User: The target is a bacterial acylphosphatase: MVRFYFRFTGRVQGVGFRFFVAMNAERCHLTGWVKNMSDGSVTAEVQGTRVEIEKFLNLIQTGNRFVRVDEIEKEERPYEENEKRFHVRY

The starting nanobody is: EVQLVESGGGLVQPGRSLTLSCAASGSISDYTIMGWYRQAPGKQRELVAAIMRRITLYADSVKGRFTISRDNAKNSIYLQMNSLRPEDTALYYCARFGFTSISPDYWGQGTQVTVSS

Predicted structure:
């Protein structure tokens, strides 16, 4: 079990991208959070197995017609034992 | 193979409430993303709300007033619309999303909601 912080930049807009991130995280059985930043980027922390996180990132990078991820910053973070859900921060 | 049937639309006064229902005829898993879109005359169809498992998302214009919910036993989703405003007037569509995207692959025929004095 590992935890990562991510910062996504590009055409990563609004309710759509946070929803896209949150739903793919749930589909991959990850816990954590996602948040819009005032500079137009989206940040998240996710935790789970390395395999699940890799699948999640592949889904995010595949994107869709509304989403283009140009850059992903990645940083390992301490695992949080009591986190049981993925949620959207406002 | 999925059919989506909306109901519950109508004409209501501003400030009133309506509940929309959408029944799906095909098999829908808990991981299926379902949602509500709306289209006002002369405007593009826009996302109103979406749900997968326990995750819900709302358009900013409806947050705090609308609530999406899901009843897996009835293969249905609902949209509770409170504090309705004239700008909520639109044709409301139930939608099922593709597995890995936010683009719907199935749509209902829509139910009209008209908010007028």
């Amino acid at each position: 079990m590992v935890r990562f912080y991510f910062r996504f930049t590009g055409r990563v807009q609004g309710v759509g991208f946070r929803f896209f991130v949150a739903m793919n995280a749930e589909r991959c059985h990850l816990t954590g959070w996602v948040k819009n930043m005032s500079d137009g980027s989206v940040t998240a922390e996710v935790q789970g197995t390395r395999v699940e996180i890799e699948k999640f990132l592949n889904l995010i990078q595949t994107g869709n017609r509304f989403v283009r991820v140009d850059e992903i910053e990645k940083e390992e973070r301490p695992y949080e034992e009591n986190e049981k859900r993925f949620h959207v921060r406002y | 193979e999925v059919q989506l049937v909306e109901s519950g639309g109508g004409l209501v006064q501003p400030g009133r409430s309506l509940t929309l229902s959408c029944a799906a005829s095909g098999s829908i898993s808990d991981y299926t993303i379902m949602g509500w879109y709306r289209q006002a005359p002369g405007k593009q169809r826009e996302l109103v709300a979406a749900i997968m498992r326990r995750i819900t998302l709302y358009a900013d214009s409806v947050k705090g007033r609308f609530t999406i919910s899901r009843d897996n036993a009835k293969n249905s989703i609902y949209l509770q619309m409170n504090s309705l405003r004239p700008e909520d007037t639109a044709l409301y569509y139930c939608a099922r999303f593709g597995f890995t995207s936010i683009s719907p692959d199935y749509w209902g025929q829509g139910t009209q909601v008209t908010v007028s004095s």

All structures and changes in binding here come from prediction, not measurement. What happens in the first step, which swaps Arg53 to Asn and Tyr58 to Arg in the binder's CDR2?

Expert: The pair ranks worse, so the starting design remains the baseline. The swaps move a positive charge along the loop and remove an aromatic ring. Neither design is placed reliably on the target, so contacts cannot explain the drop.

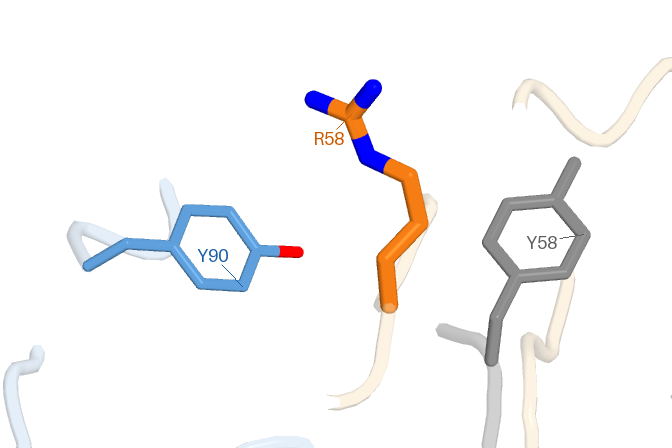
Binder Tyr58 to Arg is shown with target Tyr90, with the old side chain in gray, the new one in orange and the target in blue. These views use one predicted model apiece and draw its polar contacts as dashes; the discussion ignores those that don't recur across predictions.

User: What about Ala50 to Arg in CDR2, with Ser103 to Met in CDR3?

Expert: This is a poorer predicted binder than the baseline. Two small side chains become long ones, one charged and one hydrophobic, but the binding geometry stays uncertain and neither can be singled out.

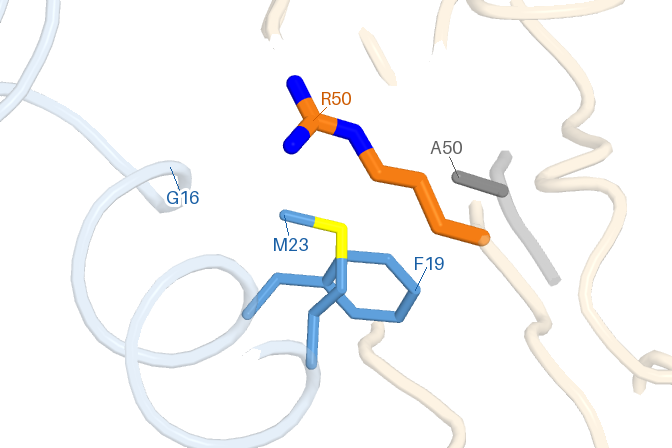
Binder Ala50 to Arg is shown with target Gly16, Phe19 and Met23.

User: And Ile51 to Trp in CDR2, with Phe99 to Leu in CDR3?

Expert: It ranks about the same, and the baseline stays. Both positions remain hydrophobic, one growing and the other shrinking, and the nanobody still has no well-defined placement.

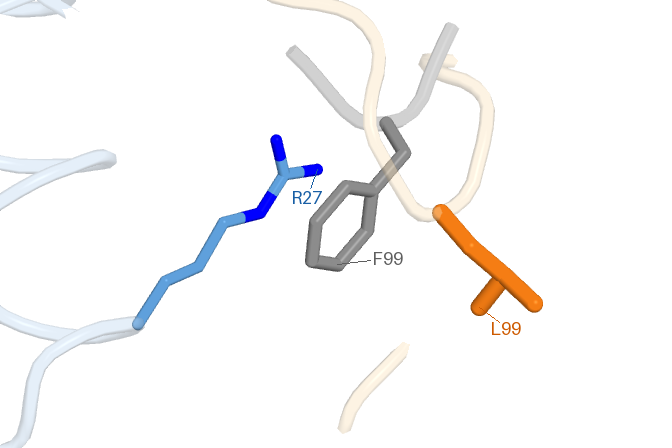
Binder Phe99 to Leu is shown with target Arg27.

User: How does Ile33 to Arg in CDR1 fare?

Expert: The modelled interaction gets weaker. A long, charged side chain may suit this position less than a compact hydrophobic one, though there are no dependable contacts to confirm that.

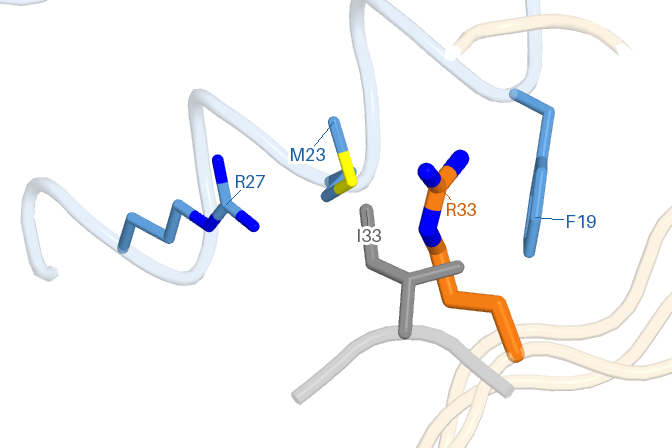
Binder Ile33 to Arg appears with target Phe19, Met23 and Arg27.

User: What does Leu57 to Glu in CDR2 do?

Expert: It is predicted to destabilize the complex. Glutamate is costly to bury without a polar partner, which could matter here, but neither model establishes what this residue touches.

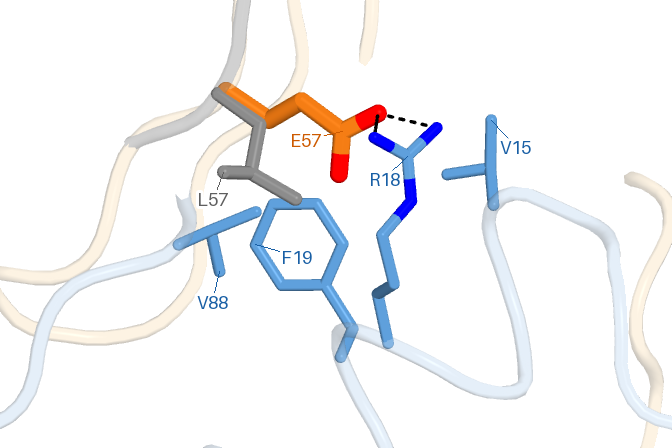
Binder Leu57 to Glu appears with target Val15, Arg18, Phe19 and Val88, with the old binder overlaid on the new pose.

User: And Ile55 to Glu, in the same loop?

Expert: That variant is expected to be a weaker binder. Trading a branched hydrocarbon for a carboxylate may cost hydrophobic packing, although the structures are too uncertain to show it.

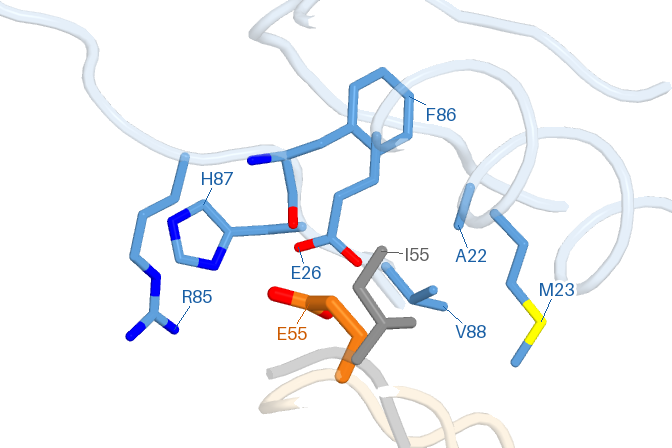
Binder Ile55 to Glu appears with target residues including Ala22, Glu26 and Phe86.

User: What about Arg54 to His, also in CDR2?

Expert: The modelled interaction is essentially unchanged, so the baseline keeps arginine. Histidine is shorter and mostly neutral, which suggests the charge matters little in this design. Its contacts remain unresolved.

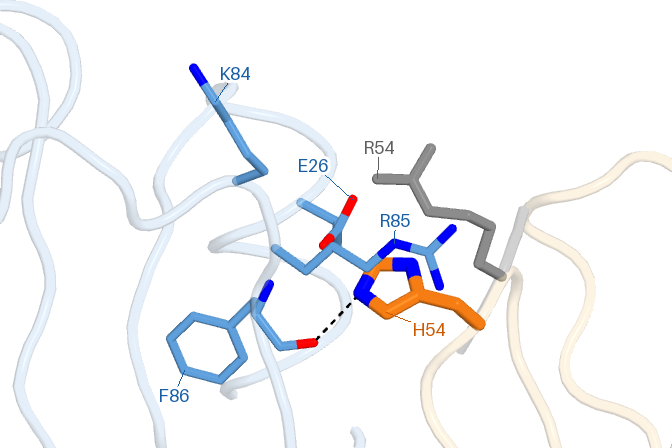
Binder Arg54 to His is drawn with target Glu26, Lys84, Arg85 and Phe86.

User: Suppose the step is Ala50 to Phe in CDR2, with Gly98 to Trp in CDR3?

Expert: Then the design ranks worse. Two large rings replace the smallest residues, so crowding or lost glycine flexibility is plausible, but no trustworthy arrangement of the complex is available to check either.

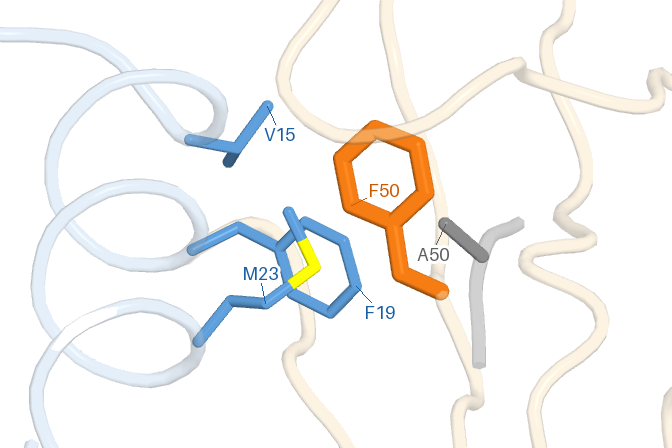
Binder Ala50 to Phe is drawn with target Val15, Phe19 and Met23.

User: How about Tyr31 to Met in CDR1 and Ser101 to Met in CDR3?

Expert: Predicted binding stays about level, and neither swap is kept. Two flexible, hydrophobic side chains replace hydroxyl-bearing ones without settling how the nanobody sits.

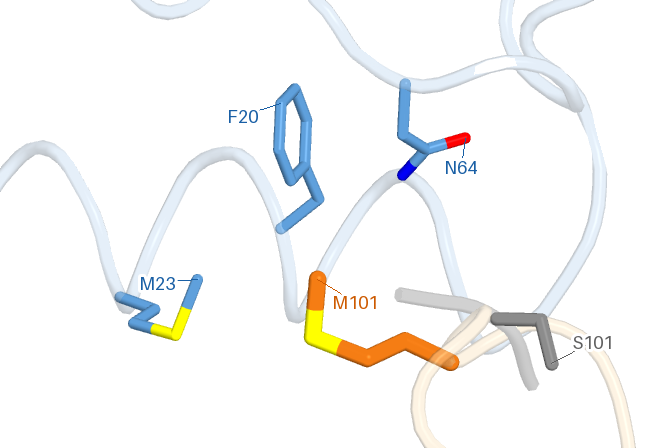
Binder Ser101 to Met is drawn with target Phe20, Met23 and Asn64, with the old binder overlaid on the new pose.

User: What if Ala50 to Arg comes with Gly98 to Phe?

Expert: The result is a poorer predicted binder, again without reliable contacts. Every step enlarging binder position 50 or 98 has now ranked worse. That hints at limited room, though none changes either position alone.

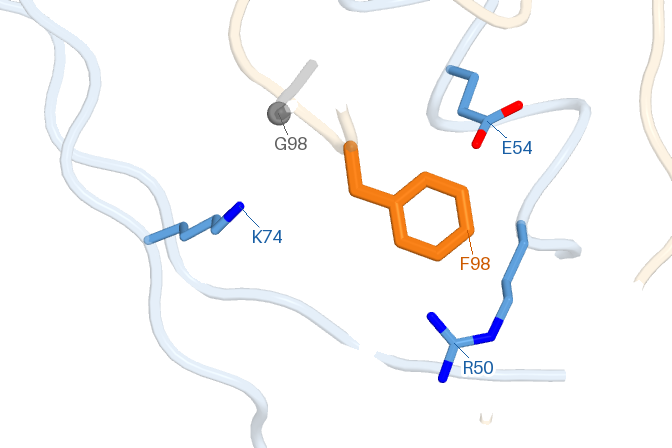
Binder Gly98 to Phe is shown with the target's Arg50, Glu54 and Lys74, with the old binder overlaid on the new pose.

User: And Ile33 to Trp in CDR1?

Expert: It ranks worse, leaving the starting design as the baseline. Tryptophan and arginine differ chemically, but both are larger than isoleucine, so size may be their shared problem. The uncertain placement leaves that an inference.

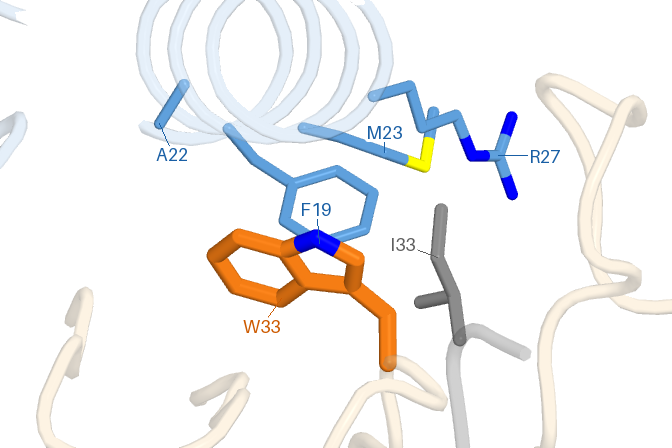
Binder Ile33 to Trp is shown with target Phe19, Ala22, Met23 and Arg27.

User: What comes of Ile55 to Val in CDR2, with Ser103 to Leu in CDR3?

Expert: This design is expected to be a stronger binder and becomes the baseline. The nanobody now takes a well-defined position. Its Val55 rests against Ala22 and Glu26 on a target helix, while its Leu103 meets the target's loop residue Phe66.

Valine is one carbon smaller than isoleucine and may fit the helix more easily, and leucine offers an aromatic ring more hydrophobic surface than serine does. Either swap, or both, could account for the gain.

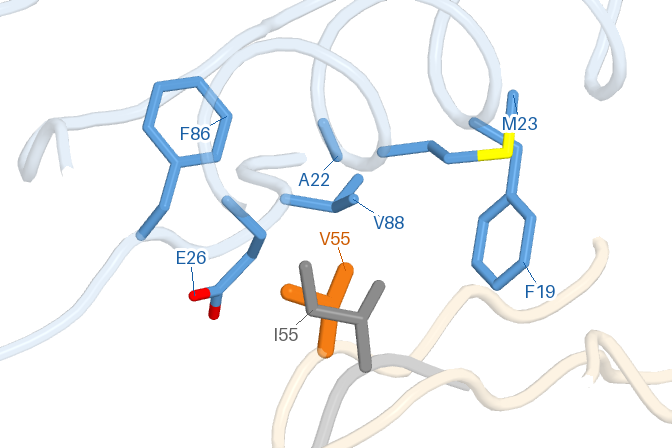
Binder Ile55 to Val appears with target residues including Phe19, Ala22, Glu26 and Phe86.

User: From that baseline, what does Val55 to Ala do?

Expert: The modelled interaction gets far weaker, so valine stays. Valine lies against target Ala22 and Glu26, whereas with alanine the whole nanobody loses its reliable placement. The two missing methyl groups probably supply packing that helps seat CDR2 on the helix.

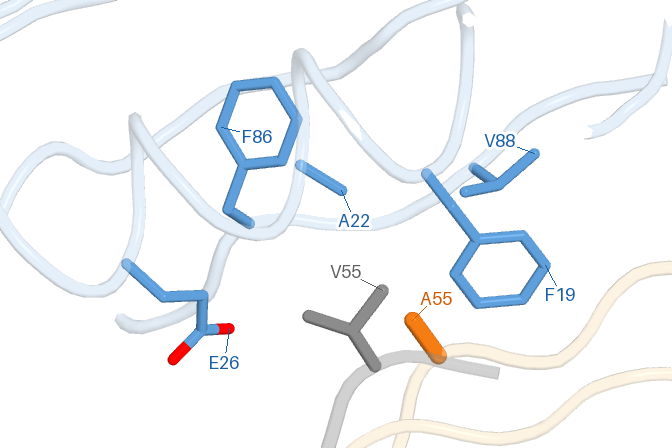
Binder Val55 to Ala appears with target Phe19, Ala22, Glu26, Phe86 and Val88.

User: How does Ile33 to Val in CDR1 fare?

Expert: It ranks far better and is carried into the baseline. Valine touches target Phe19 and Met23, just as isoleucine does, while elsewhere binder Phe99 loses its contact with target Arg27. Those contacts do not explain so large a gain. One possibility is that the shorter side chain keeps the hydrophobic packing with less crowding, which also fits the poorer showing of arginine and tryptophan.

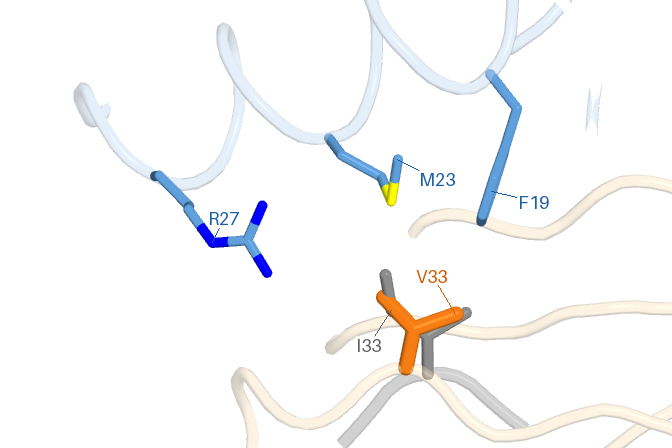
Binder Ile33 to Val appears with target Phe19, Met23 and Arg27.

User: What about Thr56 to Ile in CDR2, with Thr100 to Gly in CDR3?

Expert: The pair is predicted to destabilize the complex and is not kept. Binder residue 56 only grazes target Phe19, Val88 and Tyr90, whether it is threonine or isoleucine. Binder Thr100 leans on target Phe66, whereas glycine instead makes a backbone hydrogen bond to target Asn64. Packing against target Tyr90 also passes from binder Tyr58 to Leu57. The new hydrogen bond may not repay the lost packing, though this step does not separate the two swaps.

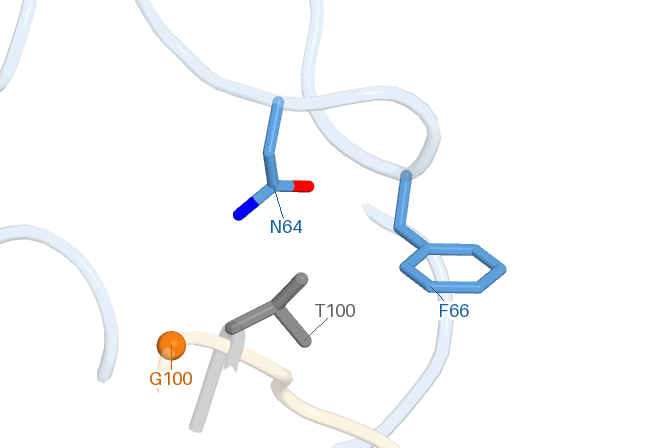
Binder Thr100 to Gly is drawn with target Asn64 and Phe66.

User: And Thr56 to Ile with Ser101 to Gly in CDR3?

Expert: This is a better predicted binder, and both swaps join the baseline. Binder residue 56 again only brushes the same three target residues. Binder Ser101 contacts target Met23 and hydrogen bonds to target Arg27, while glycine just skims target Val15 and Met23. Binder Tyr31 also loses a backbone hydrogen bond to that arginine.

In exchange, binder Leu57 gains packing against target Val15, and the framework's Asp60 forms a salt bridge with target Arg18. Glycine may let the nanobody settle a little differently. The contrast with the previous step suggests that the glycine's location matters, but the contribution of Ile56 is unknown.

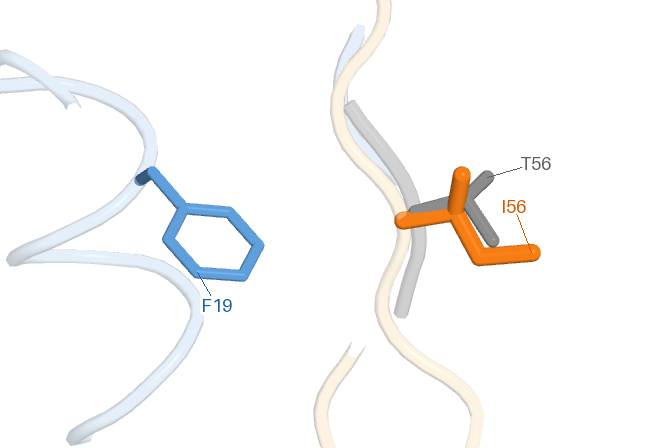
Binder Thr56 to Ile is drawn with target Phe19.

User: Which design is best overall?

Expert: The current baseline, which ranks far better than the start and has a confidently modelled interface. It carries Ile33 to Val, Ile55 to Val, Thr56 to Ile, Ser101 to Gly and Ser103 to Leu.

Its sequence is: EVQLVESGGGLVQPGRSLTLSCAASGSISDYTVMGWYRQAPGKQRELVAAIMRRVILYADSVKGRFTISRDNAKNSIYLQMNSLRPEDTALYYCARFGFTGILPDYWGQGTQVTVSS

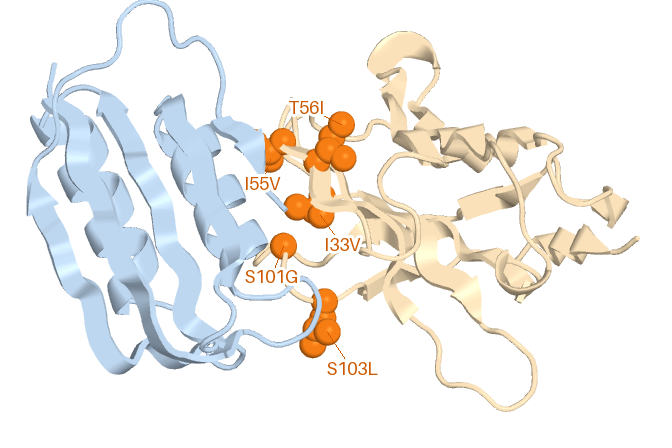
The final complex shows the target in pale blue and the binder in pale orange, with side chains that differ from the start as orange spheres.

User: What does this target want from a binder?

Expert: The predictions favor moderately sized hydrophobic side chains against the target helix bearing Phe19, Ala22 and Met23. The clearest evidence is for valine at binder positions 33 and 55. In the final model both touch target Phe19, and Val55 also reaches target Ala22, Glu26 and Phe86. Binder Ala50, Met52 and Leu57 cover more of that helix.

In CDR3, the favored design sets Leu103 against target Phe66. Its Ile102 nestles among target Val12, Gln13, Phe20 and Phe66 and shares a backbone hydrogen bond with target Val15. Complementary charges accompany this packing, with binder Arg53 pairing with target Glu26 and binder Asp60 with target Arg18. These roles rest on modelled contacts, since no swap isolates them.

The predictions disfavor bulky residues at binder position 33, alanine at 55, and glutamate at 55 or 57. More tentatively, because the swaps come in pairs, they favor keeping positions 50 and 98 small and placing a glycine at 101 rather than 100.